The target is a solute-binding protein family 3/N-terminal domain-containing protein from Micrococcales.

Target sequence: MVASVLLAATLTGCGLRIPTDPEGTLDLIRARQTLRVGISHHPPRITATPPAPPTGPEIDLVHRYADHLGARITWTVDTEAALVEGLHHGRIDLVAAGLDTTSPWATEIGMTRAYQQEQTPDGTTRRYVMAVPAGENALLSDLERWLDQAVQENR

Starting minibinder sequence: NPDYYFKKYLKKFLKYFTELLDFYLTEGAKSPEAKKIYQEEKKTQLDHFDRHLNNYLKAKKKEQ

Predicted complex (target, then binder):
Amino acid sequence: MVASVLLAATLTGCGLRIPTDPEGTLDLIRARQTLRVGISHHPPRITATPPAPPTGPEIDLVHRYADHLGARITWTVDTEAALVEGLHHGRIDLVAAGLDTTSPWATEIGMTRAYQQEQTPDGTTRRYVMAVPAGENALLSDLERWLDQAVQENR
Amino acid sequence: NPDYYFKKYLKKFLKYFTELLDFYLTEGAKSPEAKKIYQEEKKTQLDHFDRHLNNYLKAKKKEQ
């Protein structure tokens, strides 16, 4: 076995070769080891009151997803509209803002399928999602698979 | 503008789906592991397409 074949085998063992998105954000996140996350204050799921670090169950999921990617997080706290602009302009990789399936931004962003639902006190059902830039197909797929596993494991 | 965003998504989807098909034809036919990756990602991408299309069609109805 030639040495180049051995090196290829070790790289294959570290990660499966899957299709990349052209200029894909998932590959960039892994390469720079940084996940750029936009958040809005949305208690109790997200408490985002700078300068205090953000907290809440949605923030905990983002931390764990960043660990899955091998990435540190940079946080941007802003309104949903500003965060969506950040997605459009490639300044934000992921939005966690207590979004649900009724979001008015659904045509502009890559929304996950609902990963969790909850009955609110007024009798409505909220089906929570997160968002990535539109057309970030590999990132959206990876996030959705991870969220489904993470929520199932922590029921 | 729902037309703008859907066309933006569609262009990226077609490019990514073409790369997924190329993955199948070069790697997926050669190993069960690669075939499974292809089949799972194909299902995911078709589900994404259906969601984007449905959201687009709903937005177009509201413009009328």
């Amino acid at each position: 076995m030639v040495a180049s074949v051995l090196l290829a085998a070790t790289l294959t063992g570290c990660g499966l070769r899957i299709p990349t998105d052209p200029e894909g954000t998932l590959d960039l996140i892994r390469a720079r080891q940084t996940l750029r996350v936009g958040i809005s204050h949305h208690p109790p799921r997200i408490t985002a009151t700078p300068p205090a670090p953000p907290t809440g169950p949605e923030i905990d999921l983002v931390h764990r997803y960043a660990d899955h990617l091998g990435a540190r997080i940079t946080w941007t706290v802003d309104t949903e509209a500003a965060l969506v602009e950040g997605l459009h302009h490639g300044r934000i990789d992921l939005v966690a803002a207590g979004l649900d399936t009724t979001s008015p931004w659904a045509t502009e962003i890559g929304m996950t399928r609902a990963y969790q639902q909850e009955q609110t006190p007024d009798g409505t059902t909220r089906r929570y999602v997160m968002a990535v830039p539109a057309g970030e197909n590999a990132l959206l797929s990876d996030l959705e698979r991870w969220l489904d596993q993470a929520v199932q494991e922590n029921r | 503008n729902p037309d703008y965003y859907f066309k933006k998504y569609l262009k990226k989807f077609l490019k990514y789906f073409t790369e997924l098909l190329d993955f199948y034809l070069t790697e997926g036919a050669k190993s069960p592991e690669a075939k499974k990756i292809y089949q799972e990602e194909k299902k995911t991408q078709l589900d994404h397409f259906d969601r984007h299309l449905n959201n687009y069609l709903k937005a177009k109805k509201k413009e009328q």

Every structure and binding effect described here is computed, not measured.

Problem 1. Would you expect the binder substitutions glutamate 40 to glutamine and arginine 51 to leucine to destabilise the complex?

Solution. Yes, it is predicted to be far less stable. Arg51, on the binder's second helix, forms a salt bridge with target Glu144 and a hydrogen bond to the backbone of target Met111. Leucine can do neither, which probably matters more than changing binder Glu40, at the fringe of the interface. The variant finds no reliable pose, so the starting design remains the template, the best design so far.

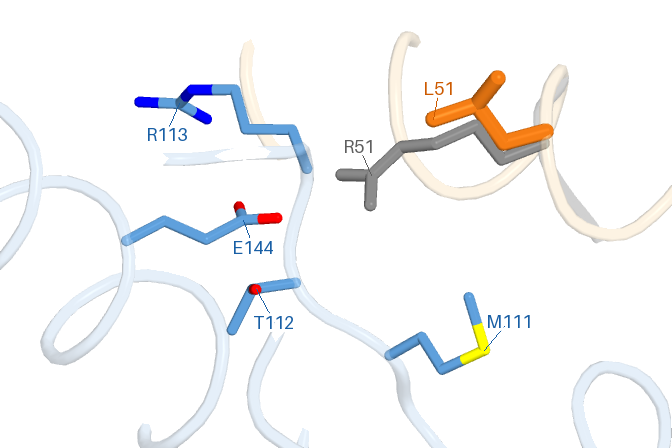
Arginine 51 to leucine, overlaid on the template's pose, with the old side chain gray, the new one orange and target Met111, Arg113 and Glu144 blue. Here and below, any dashes link polar atoms that lie close in one sampled model; only those that persist from model to model count as bonds in the text.

Problem 2. Would tyrosine 5 to lysine with tyrosine 16 to arginine tighten or loosen the grip on the target?

Solution. Loosen it greatly, by prediction. On the binder's first helix, Tyr5 rests against target His88 and Glu108, while Tyr16 spans two target loops, around Pro19 and Asn137. Flexible, charged side chains may replace these rings poorly, but no dependable pose emerges to show how.

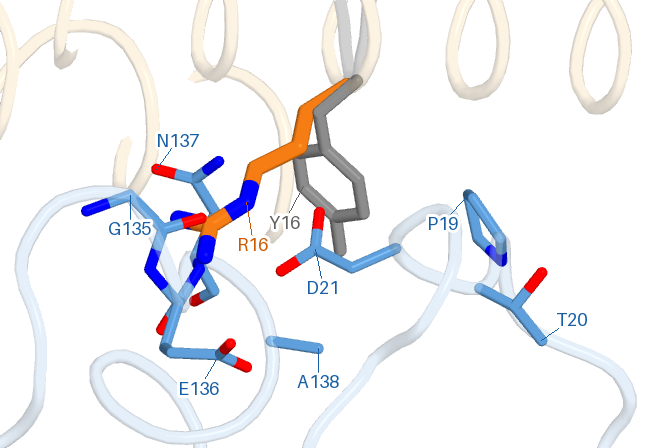
Tyrosine 16 to arginine, overlaid on the template's pose, near target Pro19, Asp21 and Asn137.

Problem 3. What is your verdict on tyrosine 5 to threonine with tyrosine 16 to histidine: tighter, looser or the same?

Solution. Much looser, as modelled. Both replacements are smaller and more polar than tyrosine, so they plausibly cover less of target His88 and the Pro19 loop. The binder's placement is uncertain, and neither substitution can be blamed alone.

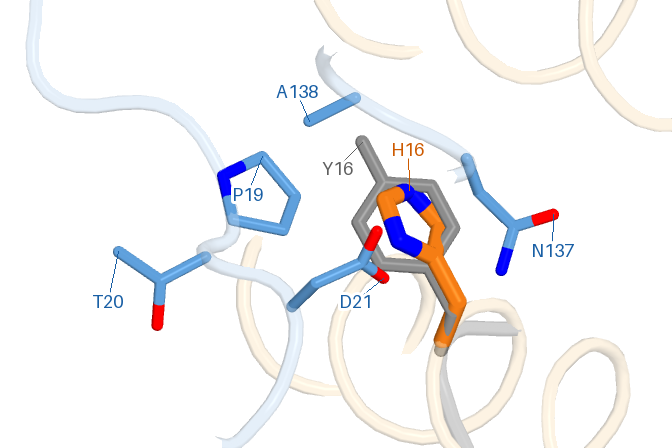
Tyrosine 16 to histidine, overlaid on the template's pose, near target Pro19, Asn137 and Ala138.

Problem 4. With glutamine 45 to methionine and arginine 51 to serine, does the binder hold more tightly than the template?

Solution. No; predicted binding is far weaker. Methionine lacks the amide with which binder Gln45 hydrogen-bonds to the backbone of target Asn137, and serine lacks the charge and reach to pair with target Glu144. Losing these polar anchors may be why no convincing complex forms.

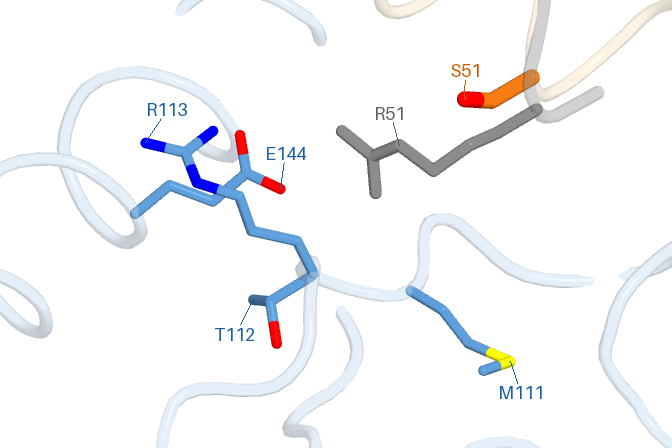
Arginine 51 to serine, beside target Met111, Arg113 and Glu144.

Problem 5. Would I regret ordering phenylalanine 23 to tryptophan with glutamate 40 to glycine?

Solution. Probably; computed binding gets worse. Binder Phe23, on the first helix, touches only target Pro19, whereas tryptophan also reaches target Arg17 and Ile18 and adds a backbone hydrogen bond. However, binder Gln45 stops packing against target Asn137. The larger ring may fit awkwardly, or glycine may weaken the second helix.

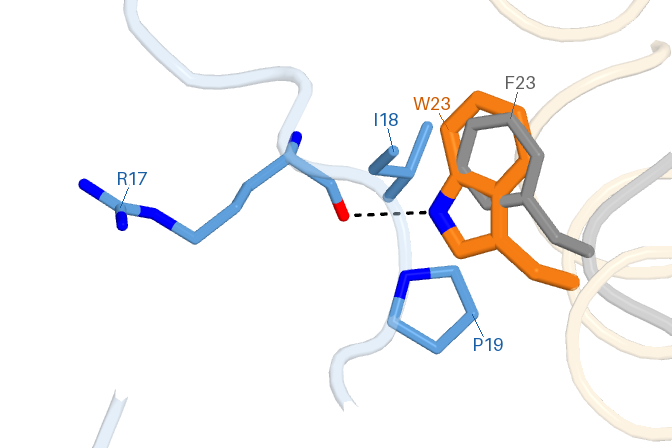
Phenylalanine 23 to tryptophan, beside target Arg17, Ile18 and Pro19.

Problem 6. If the template acquires glutamine 45 to histidine and histidine 48 to arginine, which way does binding move?

Solution. Sharply downward, the prediction says. Binder His48 nestles among target Leu140, Ser141 and Glu144, hydrogen-bonding to the last, one helical turn from binder Gln45. Enlarging both may crowd the target helix, though the variant's pose is too uncertain to tell.

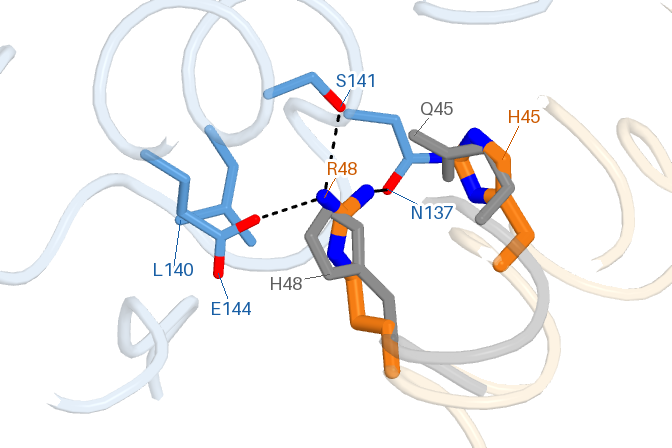
Glutamine 45 to histidine and histidine 48 to arginine, near target Asn137, Leu140, Ser141 and Glu144.

Problem 7. Would you expect lysine 12 to glutamine with histidine 48 to leucine to destabilise the complex?

Solution. Yes, the predicted loss is large. Binder Lys12, on the first helix, lies against target Gly135 and gives up its charge, while leucine cannot keep histidine's hydrogen bond to target Glu144. That acid may need a polar partner, but there is no trustworthy pose to inspect.

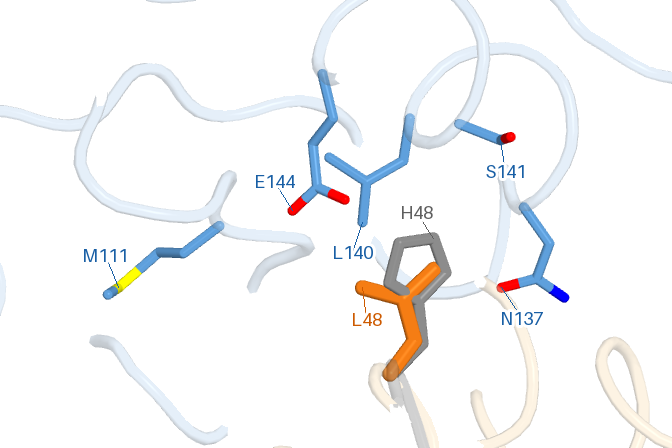
Histidine 48 to leucine, near target Leu140, Ser141 and Glu144.

Problem 8. Would glutamate 19 to asparagine with histidine 48 to arginine tighten or loosen the grip?

Solution. Loosen it, as computed. Binder Asn19, on the first helix, gains a hydrogen bond to the backbone of target Thr20, and binder Arg48 forms a salt bridge with target Glu144. Yet binder Thr44 loses its packing against target Ser141, and binder Gln45 its bond to target Asn137. The long arginine may gain its contacts at its neighbours' expense.

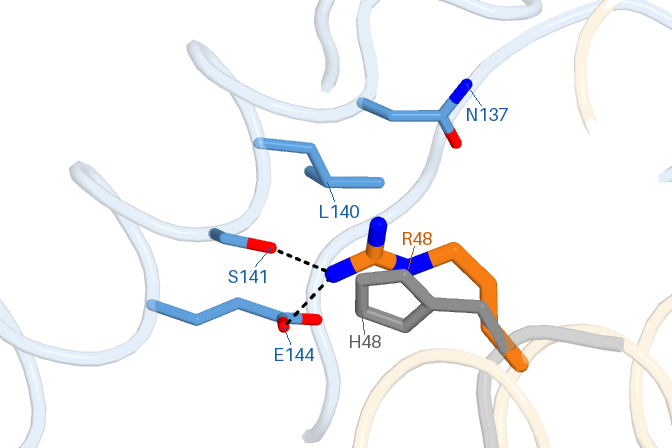
Histidine 48 to arginine, near target Asn137, Ser141 and Glu144.

Problem 9. Give a verdict on tyrosine 16 to asparagine with isoleucine 37 to methionine: tighter, looser or the same?

Solution. About the same, by prediction. Binder Asn16 trades the ring's broad packing for contact with target Pro22 and a bond to the backbone of target Gly135. Binder Met37, on the second helix, still meets target Leu16 and Ile18. The pose shifts, with binder His48 gaining target Asn137 and binder Glu41 losing its polar links. Gains and losses seem to cancel, and the template stays.

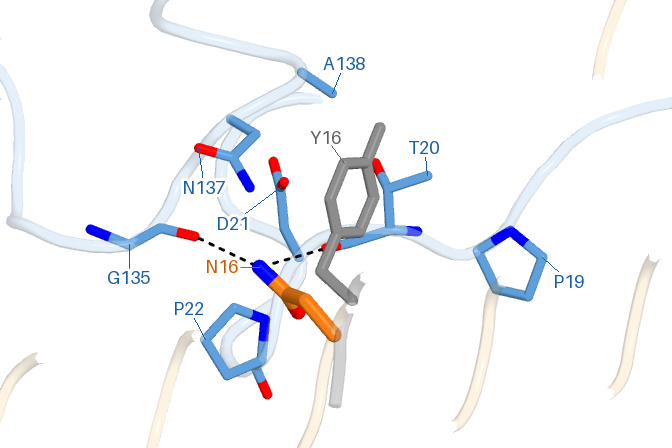
Tyrosine 16 to asparagine, near target Pro19, Pro22 and Gly135.

Problem 10. With phenylalanine 23 to aspartate and lysine 36 to glutamate, does the binder hold more tightly than the template?

Solution. Yes, it is predicted to, and both substitutions enter the template. Direct contacts hardly explain it: binder Asp23 only grazes target Arg17 and Pro19, and position 36 has no lasting contact before or after. Elsewhere, binder Tyr9 settles against target Ala134 and Gly135, and binder Tyr38 bonds to the backbone of target Arg17. Removing the ring or adding negative charge may help the binder seat itself.

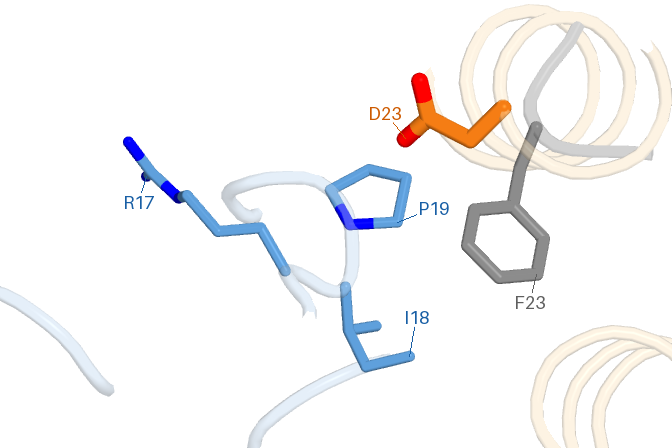
Phenylalanine 23 to aspartate, beside target Arg17, Ile18 and Pro19.

Problem 11. Would I regret ordering tyrosine 5 to phenylalanine with aspartate 23 to leucine?

Solution. No, modelled binding improves, and the template takes both. Binder Phe5 keeps tyrosine's contacts with target His88 and Glu108, suggesting the hydroxyl is dispensable. Binder Leu23 lies along target Arg17, Ile18 and Pro19, a stretch aspartate scarcely reaches. This nonpolar packing is a plausible source of the gain, although neither substitution is tested alone.

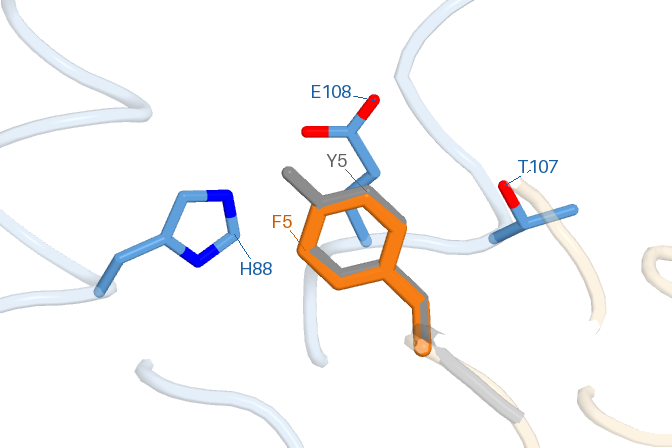
Tyrosine 5 to phenylalanine, beside target His88, Thr107 and Glu108.

Problem 12. If the template acquires tyrosine 9 to valine and isoleucine 37 to valine, which way does binding move?

Solution. It is expected to fall. Binder Val9 only brushes target Ala134, where tyrosine covers both that residue and Gly135. Binder Val37 keeps target Leu16 but loses target Leu11. Both side chains appear too short.

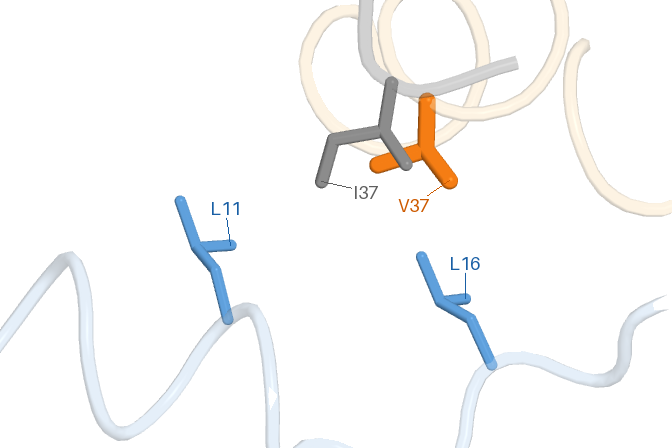
Isoleucine 37 to valine, near target Leu11 and Leu16.

Problem 13. Would you expect tyrosine 9 to threonine with alanine 34 to phenylalanine to destabilise the complex?

Solution. Yes, its computed stability drops. Binder Phe34, on the second helix, adds target Gly15 to alanine's contact with target Leu16. But binder Thr9 largely lets go of the target's Ala134 loop, and binder Ile37 loses target Leu11. A small residue at position 9 again accompanies a loss, suggesting that its ring matters.

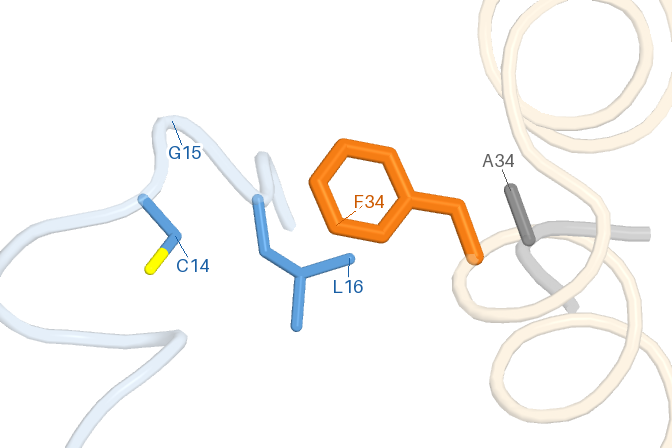
Alanine 34 to phenylalanine, near target Cys14, Gly15 and Leu16.

Problem 14. Would tyrosine 16 to tryptophan with glutamate 19 to leucine tighten or loosen the grip?

Solution. Loosen it a great deal, as modelled. Binder Trp16 adds contact with target Ile18 and hydrogen bonds to target Asp21 and the Pro19 backbone, while binder Leu19 touches target Pro19 as glutamate does. Binder Ile37 loses target Leu11, but the contacts do not explain so large a drop.

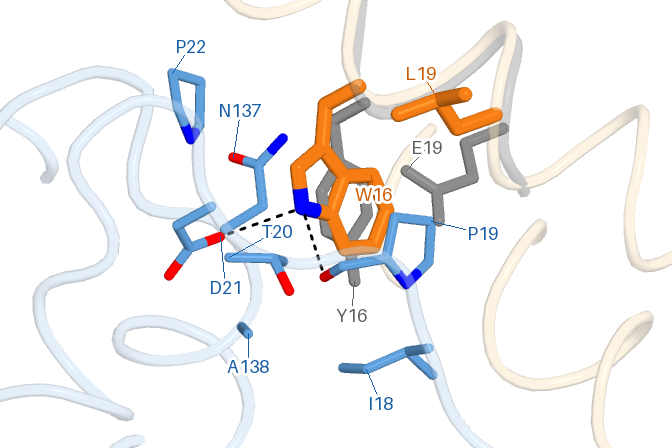
Tyrosine 16 to tryptophan and glutamate 19 to leucine, near target Ile18, Pro19, Asp21 and Asn137.

Problem 15. What is your verdict on leucine 23 to tyrosine with glutamate 40 to lysine: tighter, looser or the same?

Solution. Looser, by prediction. Binder Tyr23 bonds to the backbone of target Gly15 but surrenders leucine's packing against target Arg17 and Ile18. Binder Lys40 adds a backbone hydrogen bond to target Arg145. The new bonds apparently fail to repay the lost packing, and lysine's charge may be unwelcome near an arginine.

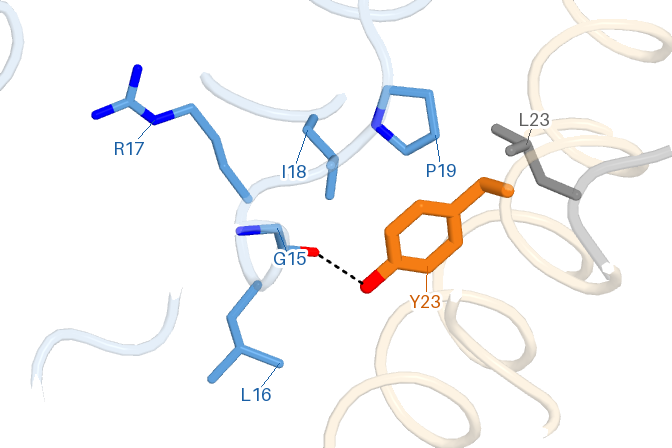
Leucine 23 to tyrosine, near target Gly15, Arg17, Ile18 and Pro19.

Problem 16. With leucine 23 to tyrosine and isoleucine 37 to alanine, does the binder hold more tightly than the template?

Solution. No; computed binding is far weaker. Binder Tyr23 again misses target Ile18, and binder Ala37 reaches neither Leu11 nor Leu16 of the target. Binder Tyr38 also loses its bond to target Arg17. The steeper fall than in the previous trial suggests that position 37 needs nonpolar bulk.

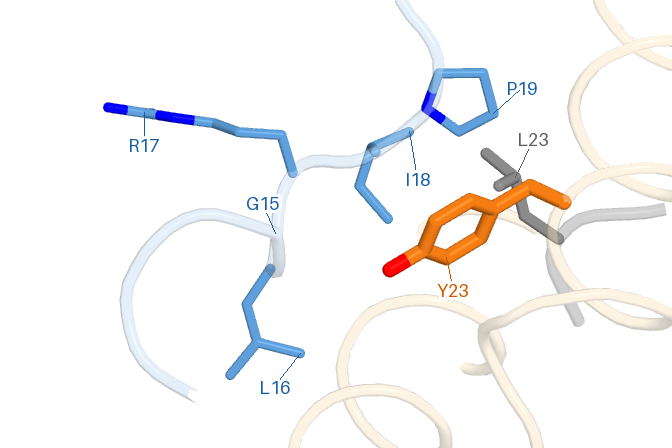
Leucine 23 to tyrosine, beside target Leu16, Arg17, Ile18 and Pro19.

Problem 17. Would I regret ordering glutamate 41 to tryptophan with histidine 52 to methionine?

Solution. No, predicted binding improves, and both second-helix substitutions are kept. Binder Trp41 gives up a hydrogen bond to target Ser141 and a salt bridge with target Arg145, but lies against both and reaches target Ile18 and Pro19. Binder Met52 swaps a hydrogen bond for packing at target Thr107, and binder Lys12 gains a salt bridge with target Glu136. A broad ring bridging loop and helix may outweigh the polar losses, though methionine could share the credit.

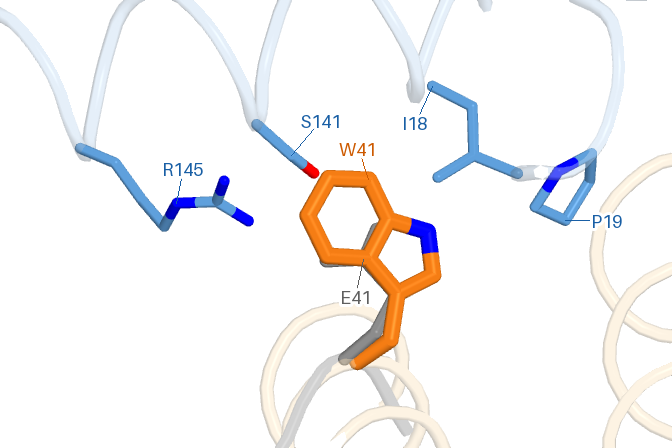
Glutamate 41 to tryptophan, among target Ile18, Pro19, Ser141 and Arg145.

The best design comes from trial 17 and is predicted to bind far better than the start. It carries tyrosine 5 to phenylalanine, phenylalanine 23 to leucine, lysine 36 to glutamate, glutamate 41 to tryptophan and histidine 52 to methionine.

Final sequence: NPDYFFKKYLKKFLKYFTELLDLYLTEGAKSPEAKEIYQEWKKTQLDHFDRMLNNYLKAKKKEQ

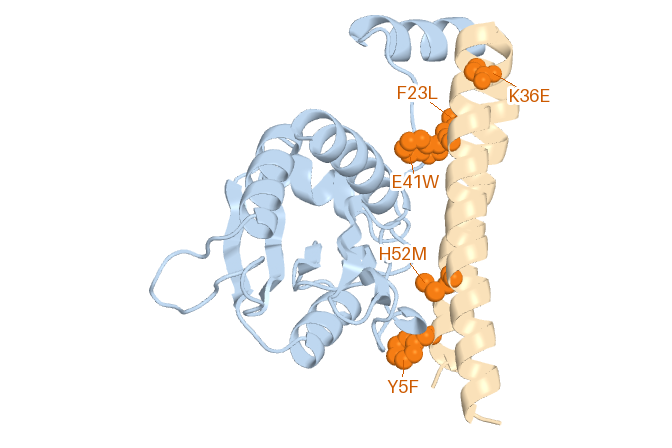
The final complex, with the target pale blue, the binder pale orange and the substituted side chains as orange spheres.

The predictions favor a binder that covers the target loop from Leu16 to Pro19 with nonpolar surface: leucine at 23, a sizeable aliphatic residue at 37 and tryptophan at 41, supported by Tyr16 and Tyr38. They also favor rings at binder positions 5 and 9, facing target His88 and the Ala134 loop, and methionine at 52, facing target Thr107. Around target Asn137 and Glu144 they prefer polar partners, namely binder Gln45, His48 and Arg51.

They argue against replacing that polar trio, shrinking binder positions 9 or 37, placing an aromatic ring at 23, or combining tryptophan at 16 with leucine at 19. Because every trial pairs two substitutions, each preference at a single position remains an inference.